User: What chemical problem does a binder face on the stress-response A/B barrel domain-containing protein from Pyronema omphalodes?

Target sequence: MPCTHVVLCKFPHLSSETFQTVLAGFNNLLHTSRKPDGSPYIISGKAGHENSPSSSAWTTDHGYTHGFIVEFSSKEDRDYYLLEDPLHAEFAVEFVRLVPEAGEGKGNVLVFDFEGV

Starting 65-residue minibinder: MSEREERLEELERFLRRLSPRARRRIRRIAERSKDPEEFRRALAREMPDGFLDVAADYLYVIFRI

Computed backbone of the complex, before any changes:
């Protein structure tokens, strides 16, 4: 069963320059992470800045400014990513170092995982 | 050095000193916690020794993303 890992962030003060540094680390993680046997296990991922329609009567961003999505073939692969992958661990620390708003504690980072098609 | 830089250096020292067992335990607690407040309470209950109050919000993010 495929597993999708979603991270939504409220970083209204994050500069585009700093976000590009975060993106470089994220893309490196996506392309280089491997299981211990050397096999790739991340199907795909993407990240970006919010682009909600400004003319919409139903504003949908709710203050979220940035998003990340990572797709796995299974919950086991998602669990390896979160629990065991040293490159993810390094990325997570660098993420918090680069983005002061991440440590503000008031729900600035929402994580949501789902199974699907 | 700013207050935030001091906290981040302290956090990194804490993370470097964690045993593999303690690291896995913190991550499992974070997985079970719906928000930073629940995580902070669970950490206090399960890891009572001198845990950094300010670090809990950083740790929740680090172990969830």
């Amino acid at each position: 069963m495929p597993c999708t890992h979603v991270v939504l962030c409220k970083f209204p003060h994050l500069s585009s320059e700093t976000f590009q540094t975060v993106l470089a680390g994220f893309n490196n993680l996506l392309h280089t992470s491997r299981k211990p046997d050397g096999s790739p296990y991340i199907i795909s991922g993407k990240a970006g800045h919010e682009n909600s329609p400004s003319s919409s009567a139903w504003t949908t961003d709710h203050g979220y400014t940035h998003g990340f999505i990572v797709e796995f073939s299974s919950k086991e692969d998602r669990d390896y990513y979160l629990l065991e992958d040293p490159l993810h661990a390094e990325f997570a620390v660098e993420f918090v170092r680069l983005v002061p708003e991440a440590g503000e504690g008031k729900g600035n980072v929402l994580v949501f995982d789902f199974e699907g098609v | 050095m700013s207050e935030r830089e001091e906290r981040l250096e302290e956090l990194e020292r804490f993370l470097r000193r964690l045993s593999p067992r303690a690291r896995r335990r913190i991550r499992r607690i974070a997985e079970r916690s719906k928000d930073p407040e629940e995580f902070r309470r669970a950490l206090a209950r399960e890891m009572p020794d001198g845990f950094l109050d300010v670090a809990a919000d950083y740790l929740y993010v680090i172990f969830r993303i």

Reply: It has to cover nonpolar side chains on the target's helices and strands while accommodating nearby charges and a glycine-rich loop. All structures and binding effects here are a model's predictions, not measurements. Each variant is compared with the reference, the best design so far.

User: Give me a call on binder substitution I62V: keep, cut, or indifferent?

Reply: Cut; predicted binding worsens. In the binder's fourth helix, either residue touches target A92, V93 and V96. Valine is one carbon smaller and may fill this nonpolar patch less well in this setting.

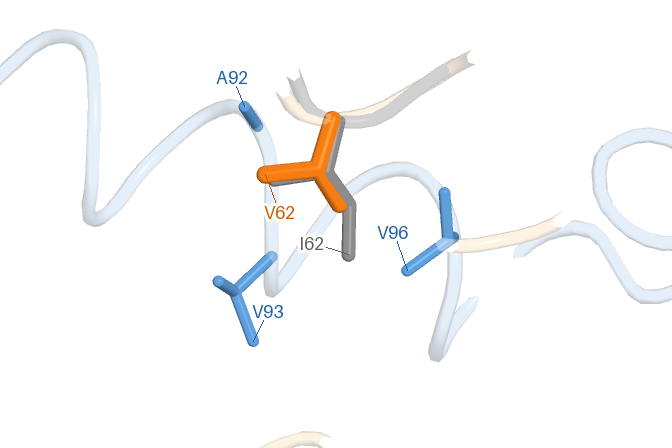
Binder I62V beside target A92, V93 and V96, with the old side chain gray, the new one orange and target residues blue. These views use one predicted model apiece and draw its polar contacts as dashes; the text counts only contacts that most of the models share.

User: Are L15F, D57E and R64L together bad news for binding?

Reply: Neither good nor bad, by prediction, so the reference stays. In the first helix, F15 meets target V93 more fully than leucine does. In the fourth, E57 keeps target G103 but loses G105, and L64 only grazes target H5 and V111, where arginine rests against V111. Gains and losses may cancel.

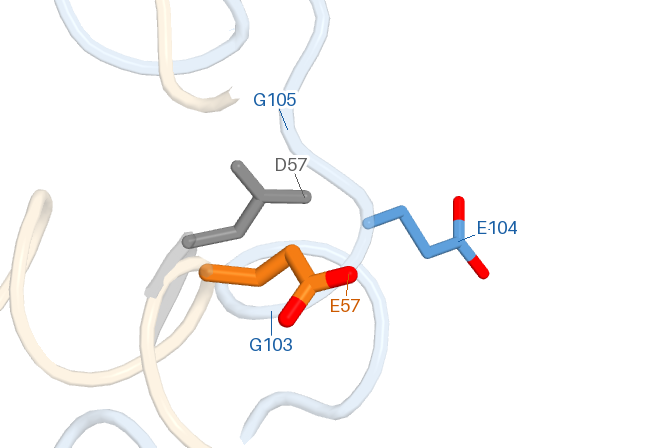
Binder D57E with target G103, E104 and G105.

User: Is the effect of R28M, P36L and I62K on affinity positive, negative, or null?

Reply: Strongly negative in the prediction, with no reliable bound arrangement. In the reference, binder R28 has no lasting target contact and P36, in the third helix, touches target G105. Lysine at 62 would put a charge against nonpolar target A92, V93 and V96, a plausible cause that is not isolated here.

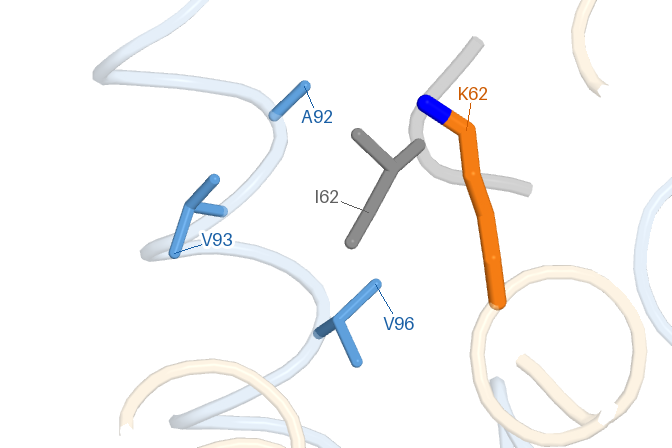
Binder I62K, overlaid on the reference pose, with target A92, V93 and V96.

User: Keep or cut R4A, R27L and I65V?

Reply: Cut; modelled binding worsens, and the binder's placement becomes uncertain. In the reference, R4 hydrogen-bonds to the backbone of target V96 and R97, R27 lies against target L82 and L83, and terminal I65 nestles against target V7, A92 and F95. Three contact areas change at once, so blame cannot be assigned.

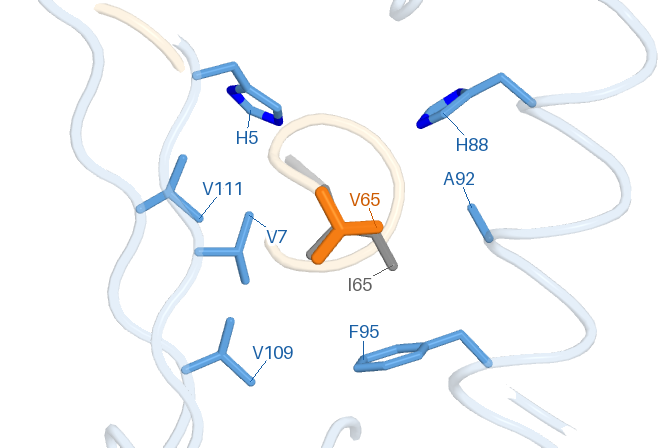
Binder I65V with target H5, V7, H88, A92, F95, V109 and V111.

User: Is F14L bad news?

Reply: No, it is good news for predicted binding, and this variant becomes the reference. Neither residue at this first-helix position makes lasting contact with the target, so contacts do not explain the gain. Leucine may suit the binder's own packing better.

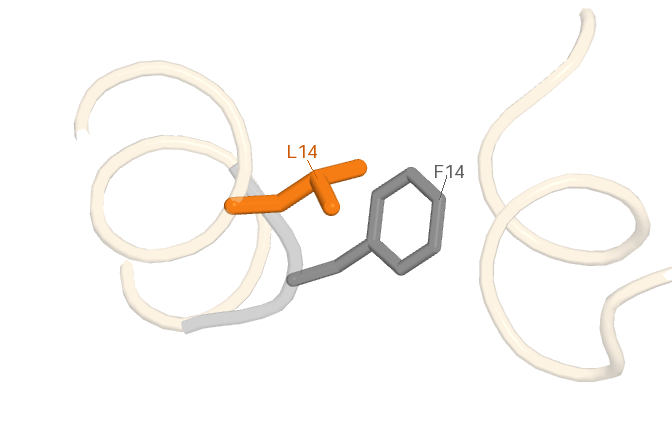
Binder F14L, with no target residue close enough to draw.

User: What effect do R23H, R27I and D57S have on affinity?

Reply: A strongly negative one is predicted, and the complex has no dependable arrangement. In the reference, second-helix R23 brushes target L83, R27 covers target L82 and L83, and D57 sits against target loop residues E104 and G105. Shortening all three may loosen separate edges of the interface.

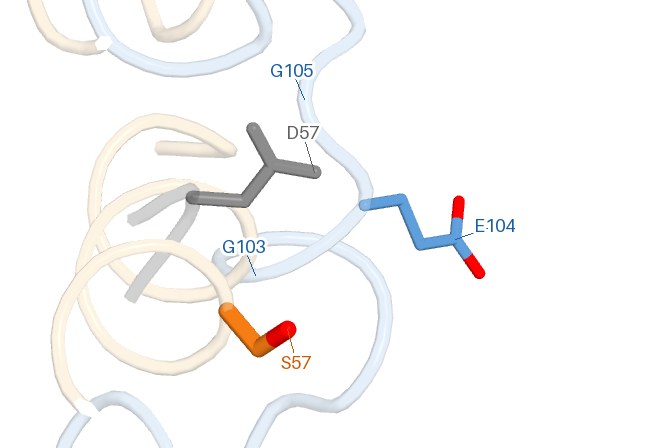
Binder D57S, overlaid on the reference pose, with target G103, E104 and G105.

User: What is your call on E12L, R27V and Y58R?

Reply: Cut; computed binding is far worse, with no trustworthy docking. The substitutions remove E12's salt bridge to target R97, shorten the side chain beside target L82 and L83, and replace the ring lying on target V96 and G103 with a charge. Any of these could contribute.

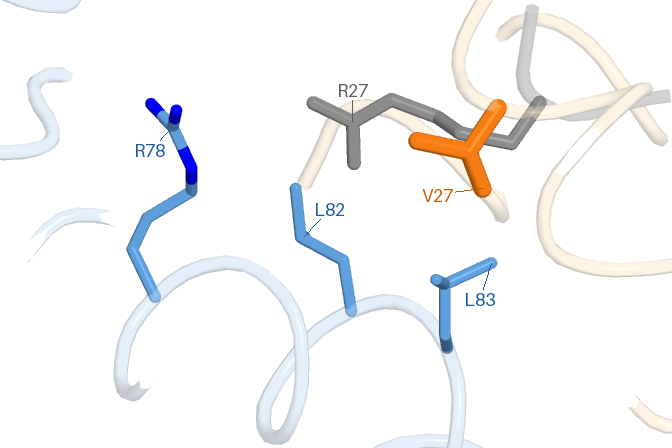
Binder R27V with target R78, L82 and L83.

User: Do R4L, L8D and Y58H spell trouble?

Reply: Yes, predicted binding is much worse. L4 loses arginine's hydrogen bonds to the target backbone and its contact with target P100. D8 still touches target R97, and H58 still touches target V96 and G103, but both offer less nonpolar surface. Keeping the same neighbors need not preserve an interaction's quality.

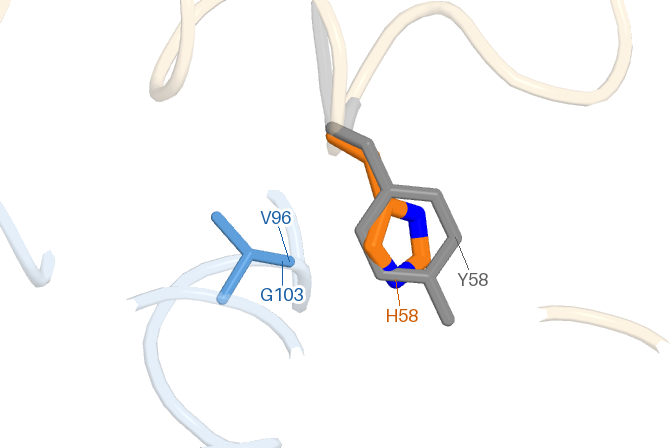
Binder Y58H with target V96 and G103.

User: Is L15Y positive, negative, or null?

Reply: Strongly negative, as modelled. Leucine only skims target V93, whereas tyrosine lies against both A89 and V93. Meanwhile, binder R4 loses its hydrogen bond to target V96's backbone. The ring may shift the first helix in a way these surroundings accommodate poorly.

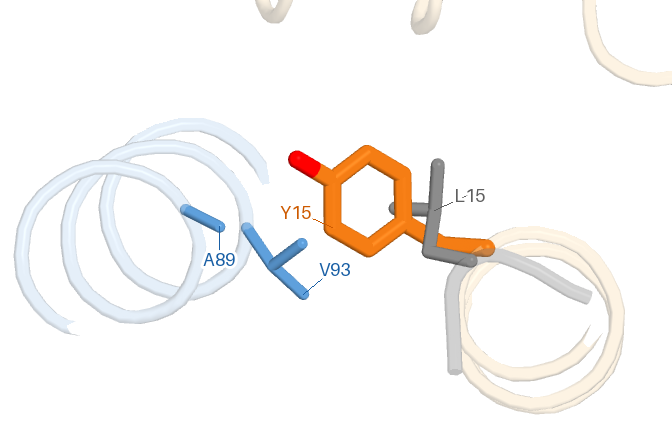
Binder L15Y with target A89 and V93.

User: Keep, cut, or indifferent on R4K?

Reply: Cut; expected binding weakens. Lysine retains the positive charge but only brushes target P100 and E104, losing the hydrogen bonds to the target's V96 and R97 backbone. Arginine's broad guanidinium group probably reaches those carbonyls better.

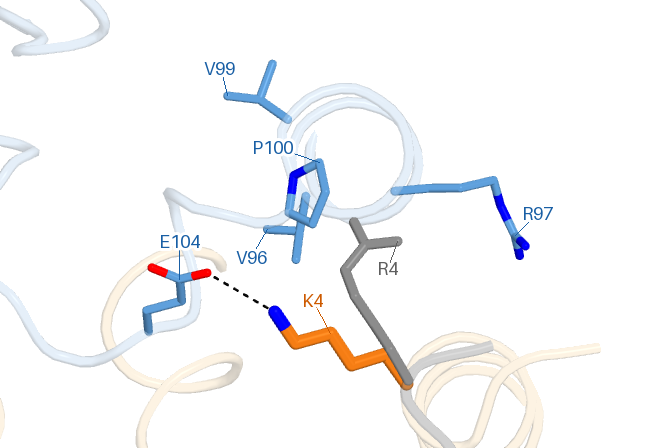
Binder R4K with target V96, R97, V99, P100 and E104.

User: Is R27Q bad news for binding?

Reply: Neither good nor bad; predicted binding is about level, and the reference stays. Glutamine keeps target L83 but loses L82, while binder R4 gains contact with target R97. This second-helix position apparently does not require a charge.

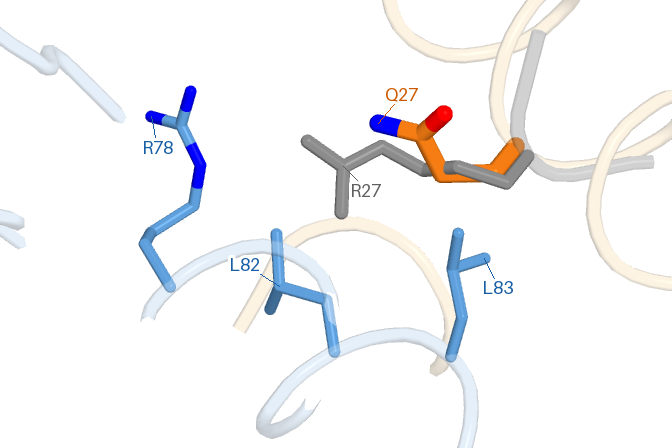
Binder R27Q with target R78, L82 and L83.

User: Which way does R4E move affinity?

Reply: Downward, by prediction. Glutamate has no lasting target contact, and binder V61 also loses target V109. A carboxylate cannot donate hydrogen bonds to backbone carbonyls, so this fits the idea that arginine contributes through those bonds in this reference.

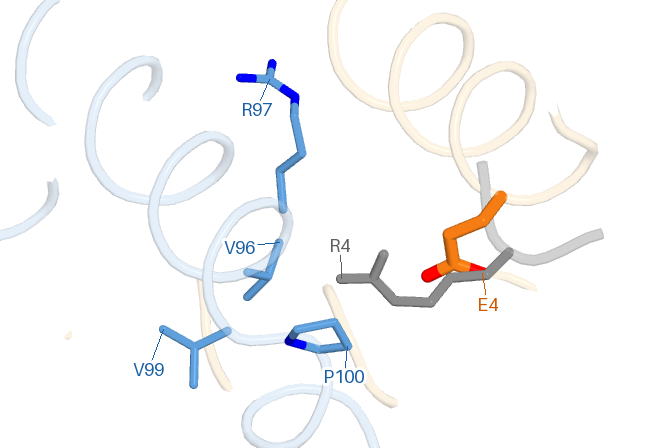
Binder R4E with target V96, R97, V99 and P100.

User: Give me a call on I65T.

Reply: Cut; modelled binding worsens sharply. Threonine retains the backbone hydrogen bond to target H5 and contact with V7, but loses the bond to target H88 and contact with A92 and F95. Binder R24, V61 and I62 also lose target L83, V109 and V93, respectively. A smaller, polar side chain probably anchors the terminus poorly in this nonpolar pocket.

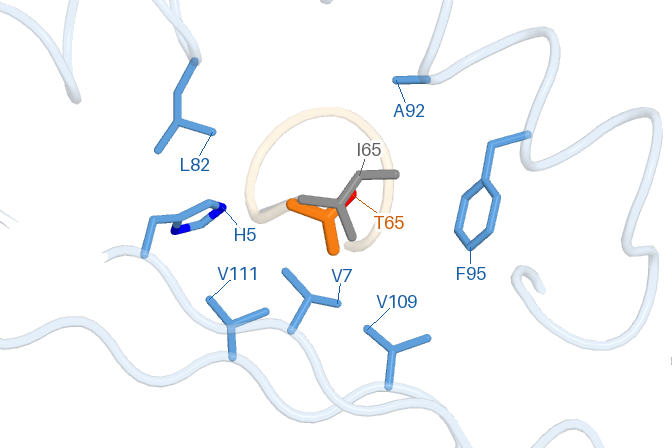
Binder I65T with target H5, V7, L82, A92, F95, V109 and V111.

User: Is D57S bad news on its own?

Reply: Yes, very bad for predicted binding. Serine trades aspartate's contacts with target E104 and G105 for a hydrogen bond to target G103's backbone, and binder V61 loses target F95 and V109. The fourth helix may be reseated at the expense of nonpolar contact. This substitution could also account for much of the loss when combined with R23H and R27I.

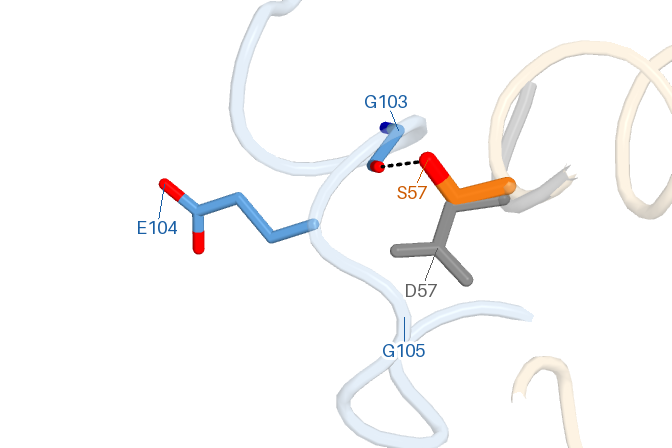
Binder D57S with target G103, E104 and G105.

User: Is the effect of P20R positive, negative, or null?

Reply: Positive in the prediction, making this the new reference. Proline, early in the second helix, has no stable target contact, whereas arginine forms a salt bridge with target E84. Binder R23 also pairs with E84 and hydrogen-bonds to target L83's backbone, and binder R64's backbone bonds to target H5, although R24 loses L83. Matching the acidic edge with positive charge probably helps.

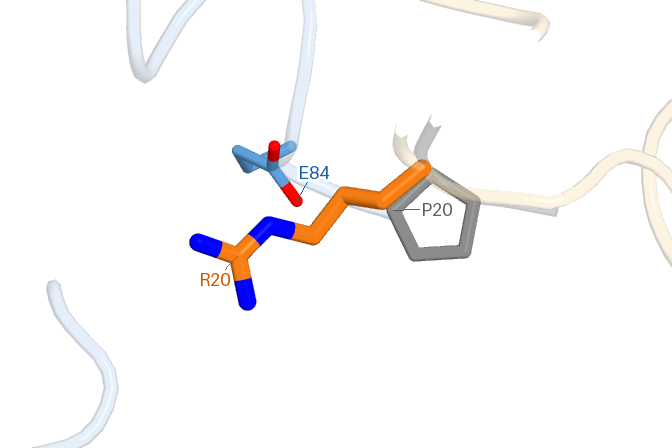
Binder P20R with target E84.

User: Keep or cut L15Y, I62V and F63L together?

Reply: Keep; predicted binding improves, and the reference changes again. Y15 reaches target A89 and V93, V62 retains only target A92, and L63 lightly touches target L82 and L83, where phenylalanine has no lasting contact. Binder R16 gains a salt bridge to target E90, and L8 and E12 gain contact with target V96 and R97, respectively. Binder R4 loses its hydrogen bonds to the target backbone, and R23 its salt bridge.

L15Y and I62V each hurt alone in earlier references. Smaller residues at 62 and 63 may make room for tyrosine, but R20 is also present now, and no single substitution can take the credit.

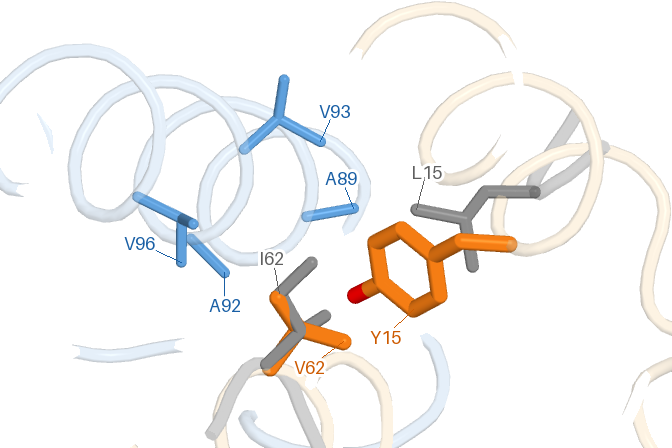
Binder I62V and L15Y with target A89, A92, V93 and V96.

User: Which design is best overall?

Reply: That last variant, carrying F14L, L15Y, P20R, I62V and F63L. Its interface is confidently modelled, and its predicted binding is far better than the starting design's.

Final sequence: MSEREERLEELERLYRRLSRRARRRIRRIAERSKDPEEFRRALAREMPDGFLDVAADYLYVVLRI

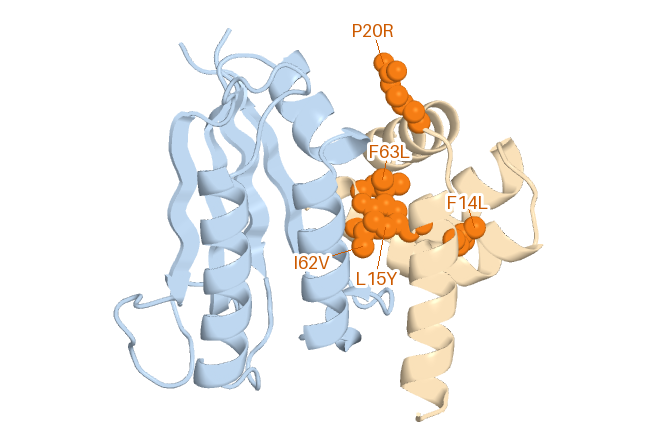
The final complex, with the target pale blue, the binder pale orange and side chains that differ from the start as orange spheres.

User: What does this target want from a binder?

Reply: The predictions favor nonpolar cover for target A89, A92, V93, F95 and V96, supplied by binder L8, Y15, Y58, V62 and I65, with V61 against target A102. Around it they favor complementary charges: binder E12 with target R97, R16 with target E90, and R20 with target E84. Aspartate suits binder position 57 beside the target loop, and leucine is preferred to phenylalanine at 14. Position 27 tolerates glutamine. Arginine at 4 beats lysine and glutamate where tested, though its hydrogen bonds are absent from the final interface.

The predictions argue against threonine at 65, serine at 57 and, less certainly, charged residues at 58 or 62. They favor Y15 and V62 only in combination, with L63 and R20 also present, so side-chain size is best judged together with its neighbors.